# Side-chain replacements in a minibinder against Tcr_1827

The target is UPF0301 protein Tcr_1827, from Gammaproteobacteria.

Target sequence: MEHLNSLEHHFLIAMPNLTESWFDKTVIYIVEDNEHGTMGLVINLEHNLTVPELLDHFELTVEAPENYADQPVLMGGPVDLEHGFILHEPQGTWQKSLPLRDNLAMTVSEDFLKAMADGTAPEKIVVCLGFSGWEKGQLNDEIQANNWLTIPYNEALLFDVPNDQKWQVALNTLGISPESLSMDAGHD

Starting binder sequence: GKSKKERVLEKFEEFDEKYQEFLRKFGPGSFQDTEEGFREFDREFEELREEFEEIYEEFFEDDEDYERFLKENLDDEDARYYYLLGILFISR

The two are predicted to dock like this:
């Protein structure tokens, strides 16, 4: 039986029952969702490391550092600096890259970092360290347990919304205010 | 004897089972956000990387050979999955 209603190229929005987990108030972009399981990248948890500092770690001199200013590297999942995932506009040819939908690609090869330093990379980028994964059927179980809401991919949410606003903006897309979720803790 | 195709697919299935166990341990709801949890994640991920790299080195000369094998021997969904595993686990 074929997969119906794949969540590939959707965002997950963490619900309050994930409170006190690493995933509390996260927004996750889903890279792949099929019979083998699911891979996603958290897009709103900032690492202390900035993009210029990451590039310096690889001994890359940034030609126009104001292009990245204090742009943070994100924590895409449980983290290890060796597992970088870059979501970006699809221009260019990269050694290890996965084309995605709606003018998006994911690249993991160092040639992209070199292009960032040289000023030749696509303008819109998000750099994640680590990834999040679910075994077969686990995400579906978690959605049925109301751990996550889902919305389709939205370019502005990934690239334009400030990281500390992404969770709230994602909920607003569904017509849900953050206050309505937290009112269970308070009176009305 | 087993053909190259049969041997590779058997190794892929064995790897997938280990990867599924890794995902169960370190996915949302299971991961321990502690210094020990991060160390265990790193150790087990590196073990998976070493195992997948051994499969790659044993059977494939380069990425073109690997990708051709996937396209010729797997349906589109499985081919995409093992292409993604190559991105995750084959270091260069």
């Amino acid at each position: 039986m074929e997969h119906l209603n794949s969540l590939e190229h959707h965002f997950l929005i963490a619900m309050p029952n994930l409170t006190e987990s690493w995933f509390d108030k996260t927004v996750i972009y889903i890279v792949e969702d099929n019979e083998h399981g699911t891979m996603g990248l958290v897009i709103n948890l900032e690492h202390n490391l900035t993009v210029p500092e990451l590039l310096d770690h690889f001994e890359l001199t940034v030609e126009a550092p104001e292009n990245y200013a204090d742009q943070p590297v994100l924590m895409g999942g449980p983290v290890d600096l060796e597992h970088g995932f870059i979501l970006h506009e699809p221009q260019g040819t990269w050694q290890k890259s996965l084309p995605l939908r709606d003018n998006l690609a994911m690249t993991v090869s160092e040639d992209f970092l070199k292009a960032m330093a040289d000023g030749t990379a696509p303008e819109k980028i998000v750099v994640c360290l680590g990834f999040s994964g679910w075994e077969k059927g686990q995400l579906n179980d978690e959605i049925q347990a109301n751990n996550w809401l889902t919305i389709p991919y939205n370019e502005a949410l990934l690239f334009d919304v400030p990281n500390d606003q992404k969770w709230q903006v994602a909920l607003n897309t569904l017509g849900i205010s953050p206050e309505s979720l937290s009112m269970d803790a308070g009176h009305d | 004897g087993k053909s190259k195709k049969e041997r590779v697919l058997e190794k892929f299935e064995e790897f997938d089972e280990k990867y599924q166990e890794f995902l169960r341990k370190f996915g949302p709801g299971s991961f321990q956000d502690t210094e020990e949890g991060f160390r265990e994640f790193d150790r087990e991920f590196e073990e998976l990387r070493e195992e997948f790299e051994e499969i790659y080195e044993e059977f494939f000369e380069d990425d073109e050979d690997y990708e051709r094998f996937l396209k010729e021997n797997l349906d589109d969904e499985d081919a995409r999955y093992y292409y993604l595993l190559g991105i995750l686990f084959i270091s260069r």

All structures and binding effects described here are computed, not measured.

## Helices 2 and 4

With D to E at position 42, the binder's predicted hold on the target is essentially unchanged. D42, in helix 2, only grazes target V79, and the longer glutamate finds no lasting partner. The starting design remains the incumbent, the best design so far.

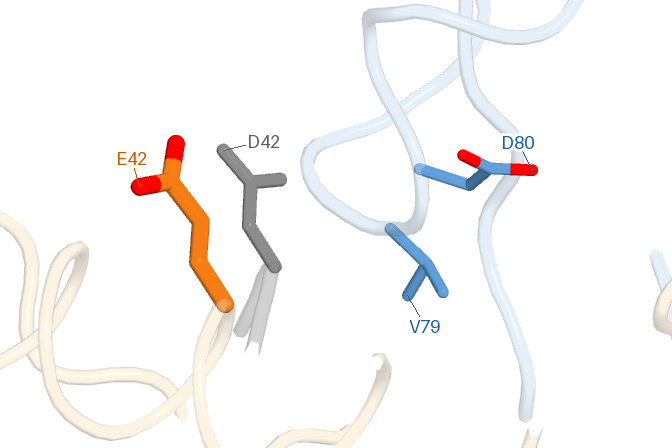
D to E at position 42, with the old side chain in gray, the new one in orange, and target V79 and D80 in blue. Throughout, dashed lines are the polar contacts of just the one model drawn; the text counts only contacts that most of the models share.

I to L at position 87 appears beneficial to predicted binding, and this candidate becomes the incumbent. In helix 4, I87 rests against target V108, whereas leucine reaches both V108 and K96. The two side chains are the same size, so the gain probably reflects shape, with leucine branching farther from the backbone.

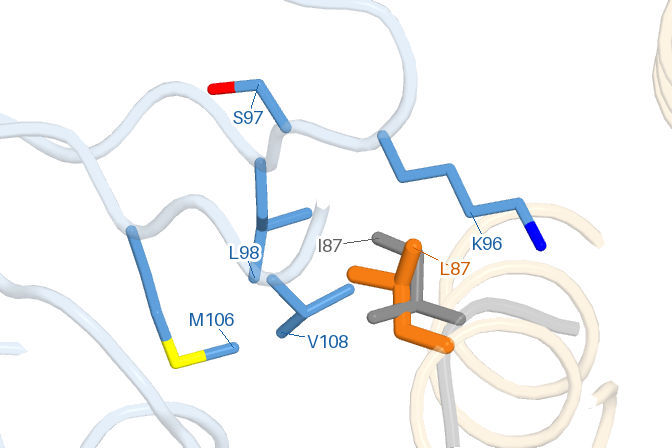
I to L at position 87, with target K96, L98 and V108.

The change from L to G at position 87 hurts modelled binding, so leucine stays. Glycine makes a backbone hydrogen bond to target H83 but gives up the packing against K96 and V108, and binder L88 loses target M39. New contacts elsewhere apparently cannot offset the missing side chain, and glycine may also weaken the helix.

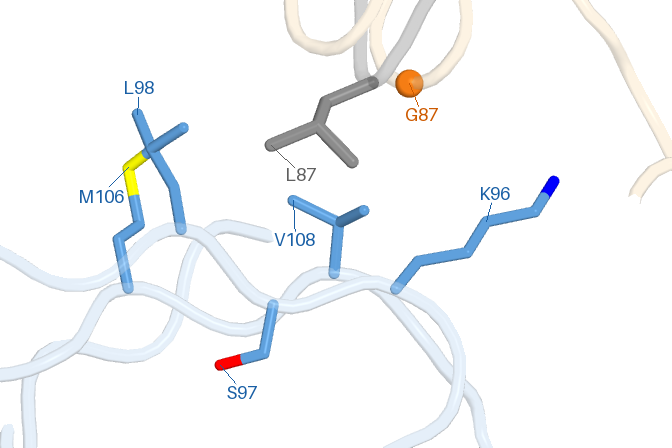
L to G at position 87, with target K96, M106 and V108.

## Around target E35 and H36

When Y to R at position 19 enters the binder, predicted affinity falls, and the incumbent stands. In helix 1, tyrosine only brushes target F131, and arginine only brushes target H36. Some contacts form elsewhere, while binder R80 loses its salt bridge to target E8 and its packing against E32. The direct contacts explain little; tyrosine may support the binder's own fold.

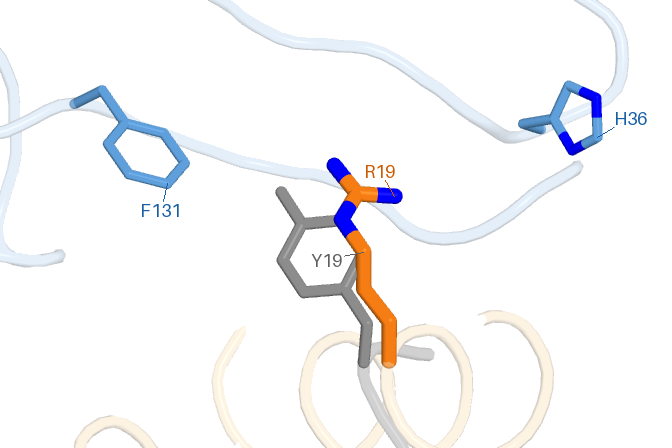
Y to R at position 19, with target H36 and F131.

E to D at position 77 is best read as neutral for predicted binding and is not retained. Binder E77, in helix 4, lies against target N34 and hydrogen-bonds to the backbone of E35, close to that residue's negative charge. The shorter aspartate keeps no stable contact, so lost attraction and relieved repulsion may cancel.

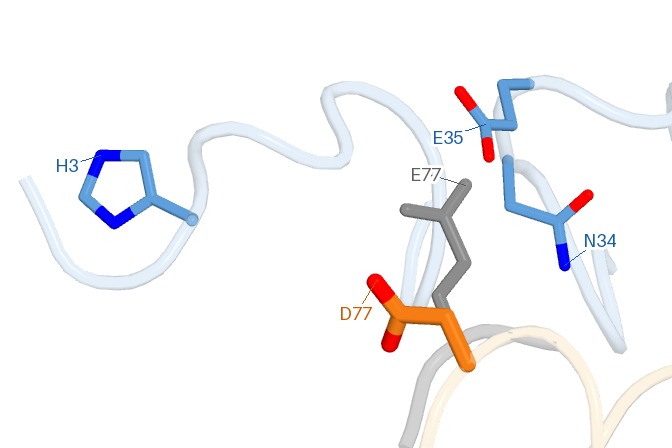
E to D at position 77, with target N34 and E35.

With Y to A at position 81, the modelled hold stays about the same, and the incumbent keeps tyrosine. Alanine still touches target H36 from helix 4, and binder D16 and Y82 now engage that histidine too. They may compensate for the missing ring.

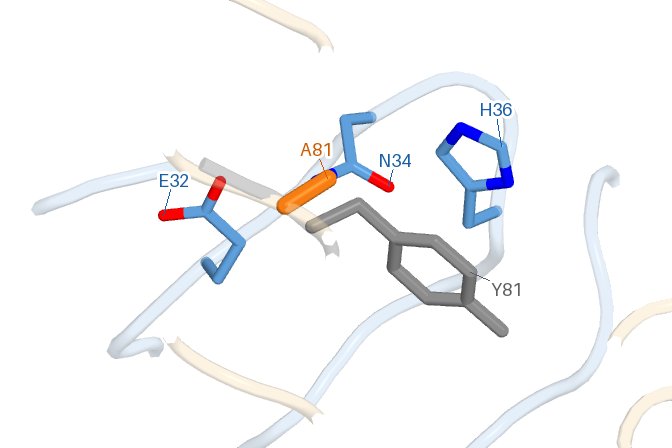
Y to A at position 81, with target E32, N34 and H36.

## The loops and helix 2

R to P at position 92 appears inconsequential for computed binding and is set aside. The binder's terminal arginine forms a backbone hydrogen bond with target K96, while proline only skims K96 and H83. Elsewhere, binder D63 gains a salt bridge to target K96 and binder F38 loses target W22 and P78, with no evident net effect.

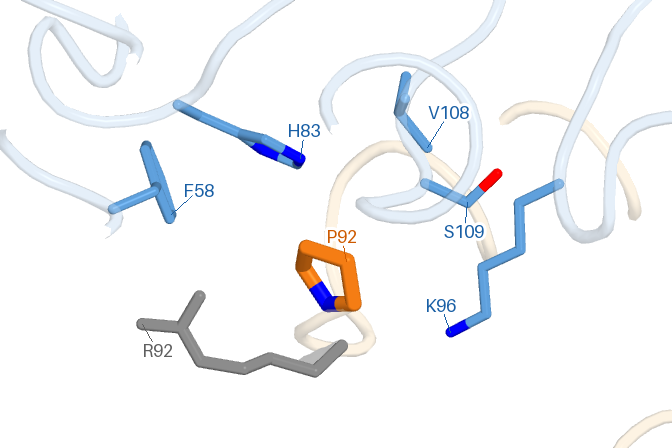
R to P at position 92, with target H83, K96 and V108.

The change from P to M at position 28 is neutral for predicted binding, so proline stays. From the loop after helix 1, proline nestles against target F23 and W134. Methionine instead reaches target L18, E142 and N147, seemingly exchanging one patch for another of similar value.

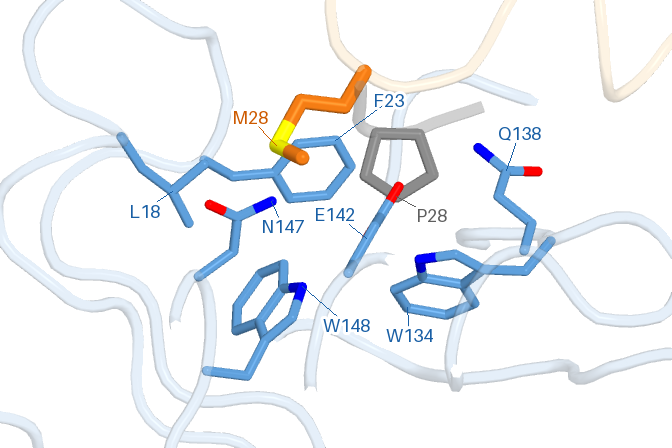
P to M at position 28, with target L18, F23, W134, E142 and N147.

When F to L at position 41 is introduced, predicted affinity rises, and the candidate becomes the incumbent, carrying both L41 and L87. Either side chain sits against target P78 and V79 from helix 2, so the contacts alone do not explain the gain. The smaller leucine may fit this nonpolar stretch of loop more comfortably than a rigid ring does.

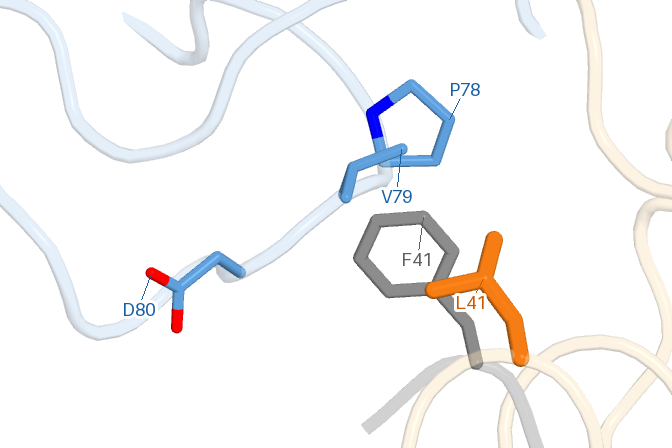
F to L at position 41, with target P78, V79 and D80.

On this new incumbent, R to P at position 92 again counts as neutral in the prediction and is not adopted. The backbone hydrogen bond to target K96 gives way to a glancing contact, which suggests that the bond contributes little.

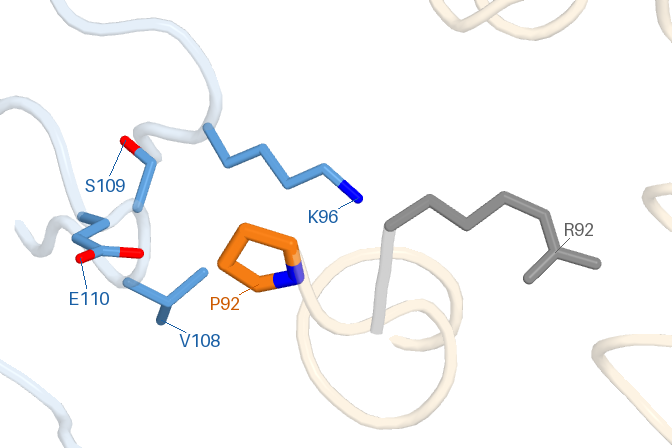
R to P at position 92, with target K96, V108 and S109.

## The contact faces of helices 1 and 4

With R to K at position 24, the computed hold is much the same, and arginine remains. Lysine preserves the packing of helix 1 against target E135 but not the salt bridge. That charge pair may be worth little, as is common where water competes for both partners.

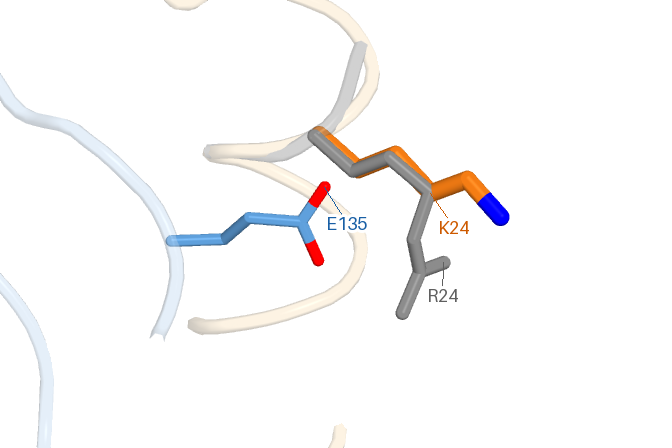
R to K at position 24, with target E135.

L to M at position 88 appears to make little difference to predicted binding, leaving the incumbent in place. Binder L88, in helix 4, meets a hydrophobic cluster of target M39, F85 and F131. Methionine loses M39 but retains both aromatic partners, which seems sufficient.

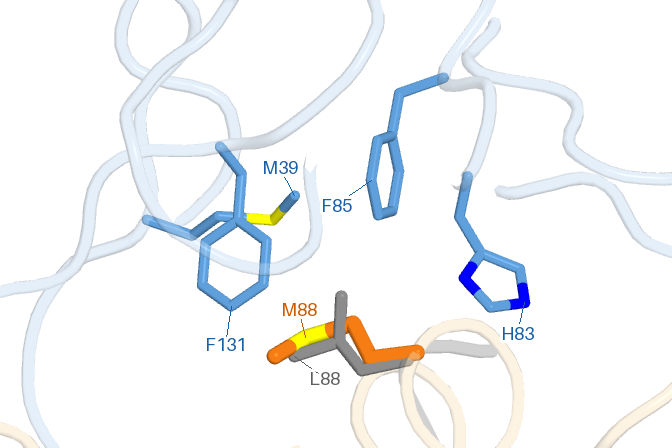
L to M at position 88, with target M39, F85 and F131.

The change from L to P at position 23 hurts predicted binding severely and is rejected. Proline touches the same target residues as leucine, G133, W134 and E135, but binder G29 loses its backbone hydrogen bond to target E142. Proline lacks the amide hydrogen that a helix needs, so it probably disturbs helix 1 and the following loop.

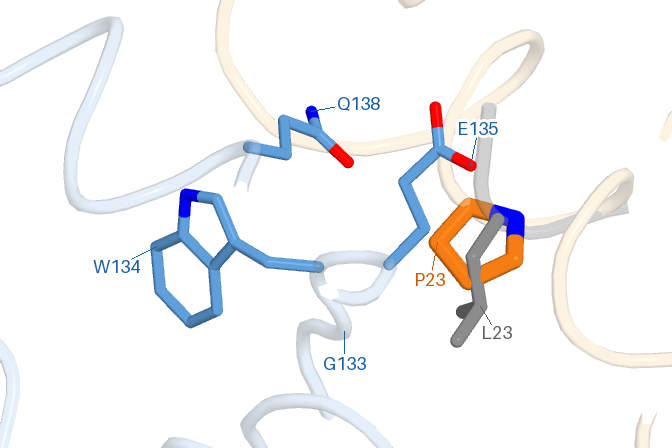
L to P at position 23, with target G133, W134 and E135.

When E to R at position 77 goes into the binder, expected affinity holds, and the incumbent is unchanged. Arginine turns the like-charge pairing with target E35 into a salt bridge, but forfeits the packing against N34 and the hydrogen bond to the E35 backbone. With glutamate, aspartate and arginine all comparable, charge seems to matter little here.

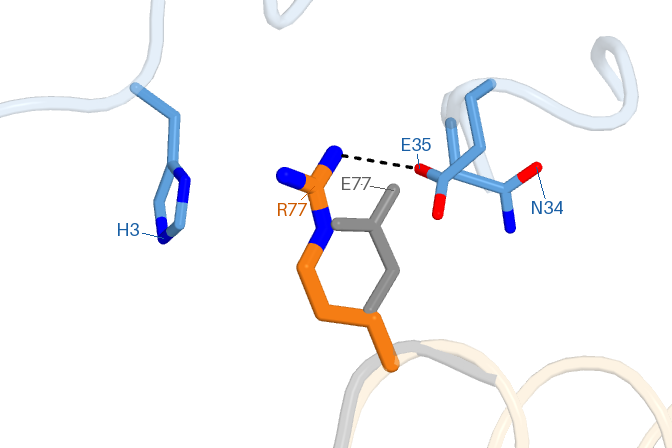
E to R at position 77, with target N34 and E35.

L to I at position 88 amounts to a neutral replacement for modelled binding and is not carried forward. Isoleucine keeps target M39 and F131 while losing F85. Together with the methionine candidate, this suggests that the cluster accepts several hydrophobic shapes of similar size.

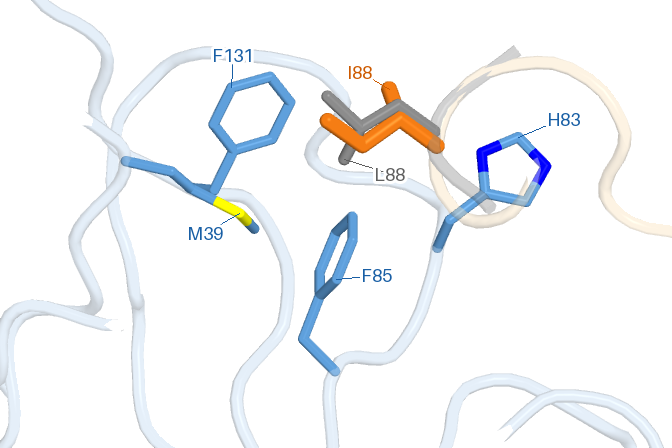
L to I at position 88, with target M39, F85 and F131.

With F to W at position 22, the predicted hold loosens, so phenylalanine stays in helix 1. Both rings contact target V79, but with tryptophan, binder F38 loses target L81 and binder L41 loses target P78. The larger ring plausibly nudges helix 2 away from this target loop.

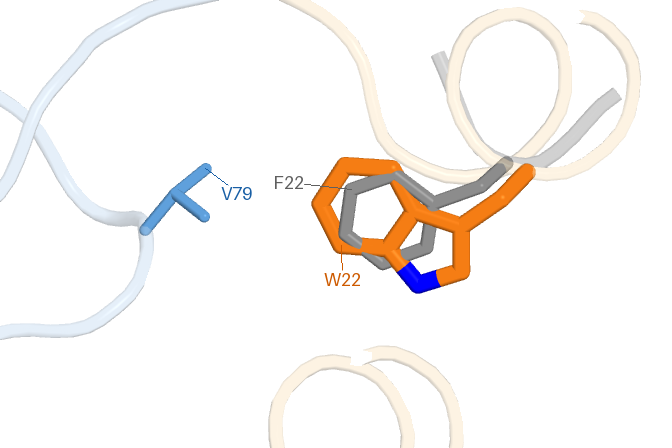
F to W at position 22, with target V79.

## The C-terminus

R to V at position 92 appears inconsequential for predicted binding, and the incumbent stands. Valine loses the backbone hydrogen bond to target K96 and forms no persistent contact of its own. As with proline, the result implies that the terminal residue adds little.

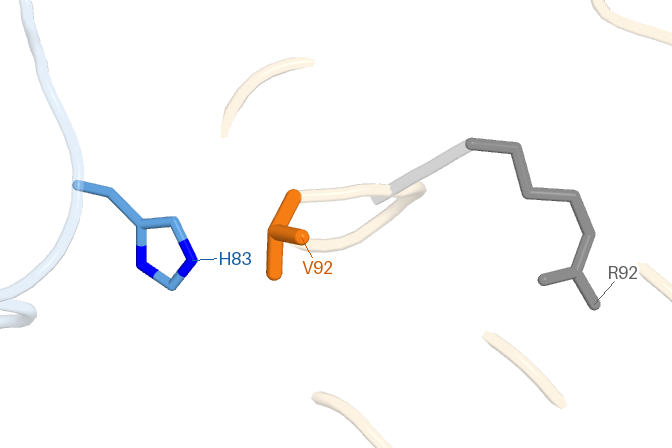
R to V at position 92, with target H83 and the old binder superimposed on the new pose.

## What the target wants from a binder

The best design carries I to L at position 87 and F to L at position 41, and its predicted binding is far better than that of the start.

Final binder sequence: GKSKKERVLEKFEEFDEKYQEFLRKFGPGSFQDTEEGFRELDREFEELREEFEEIYEEFFEDDEDYERFLKENLDDEDARYYYLLGLLFISR

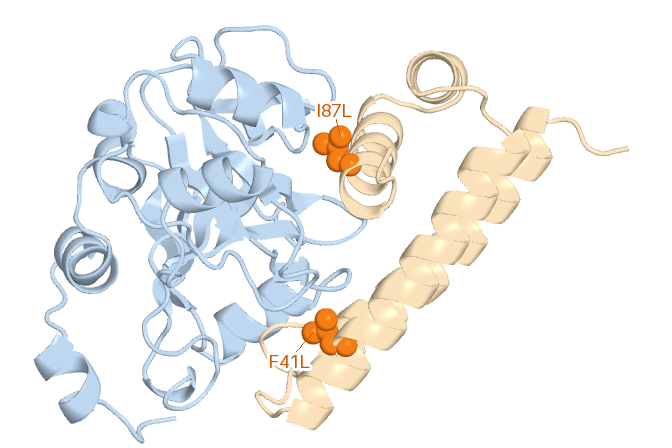
The final complex, with the target in pale blue, the binder in pale orange, and the side chains that differ from the start as orange spheres.

The predictions favor well-fitted hydrophobic side chains over sheer bulk. Leucine is preferred at binder position 87, against target K96 and V108, and at position 41, against target P78 and V79. Phenylalanine suits position 22 better than tryptophan. Position 23 favors leucine over proline against target G133 to E135, while position 88 accepts leucine, methionine or isoleucine.

Several untested positions also carry the modelled interface. Binder F31, F38 and F45 cover the target loop from P78 to L81, and binder Y83 and L84 lie on the target's strands. Binder Q20 and D78 hydrogen-bond to target H36, and binder R49 and R80 form salt bridges with target D80 and E32, respectively.

Binder positions 24, 28, 42, 77, 81 and 92 tolerate the replacements tried, and a salt bridge gained at 77 or lost at 24 makes little predicted difference. The predictions favor avoiding glycine at 87, arginine in place of Y19, tryptophan at 22 and, above all, proline at 23 in helix 1.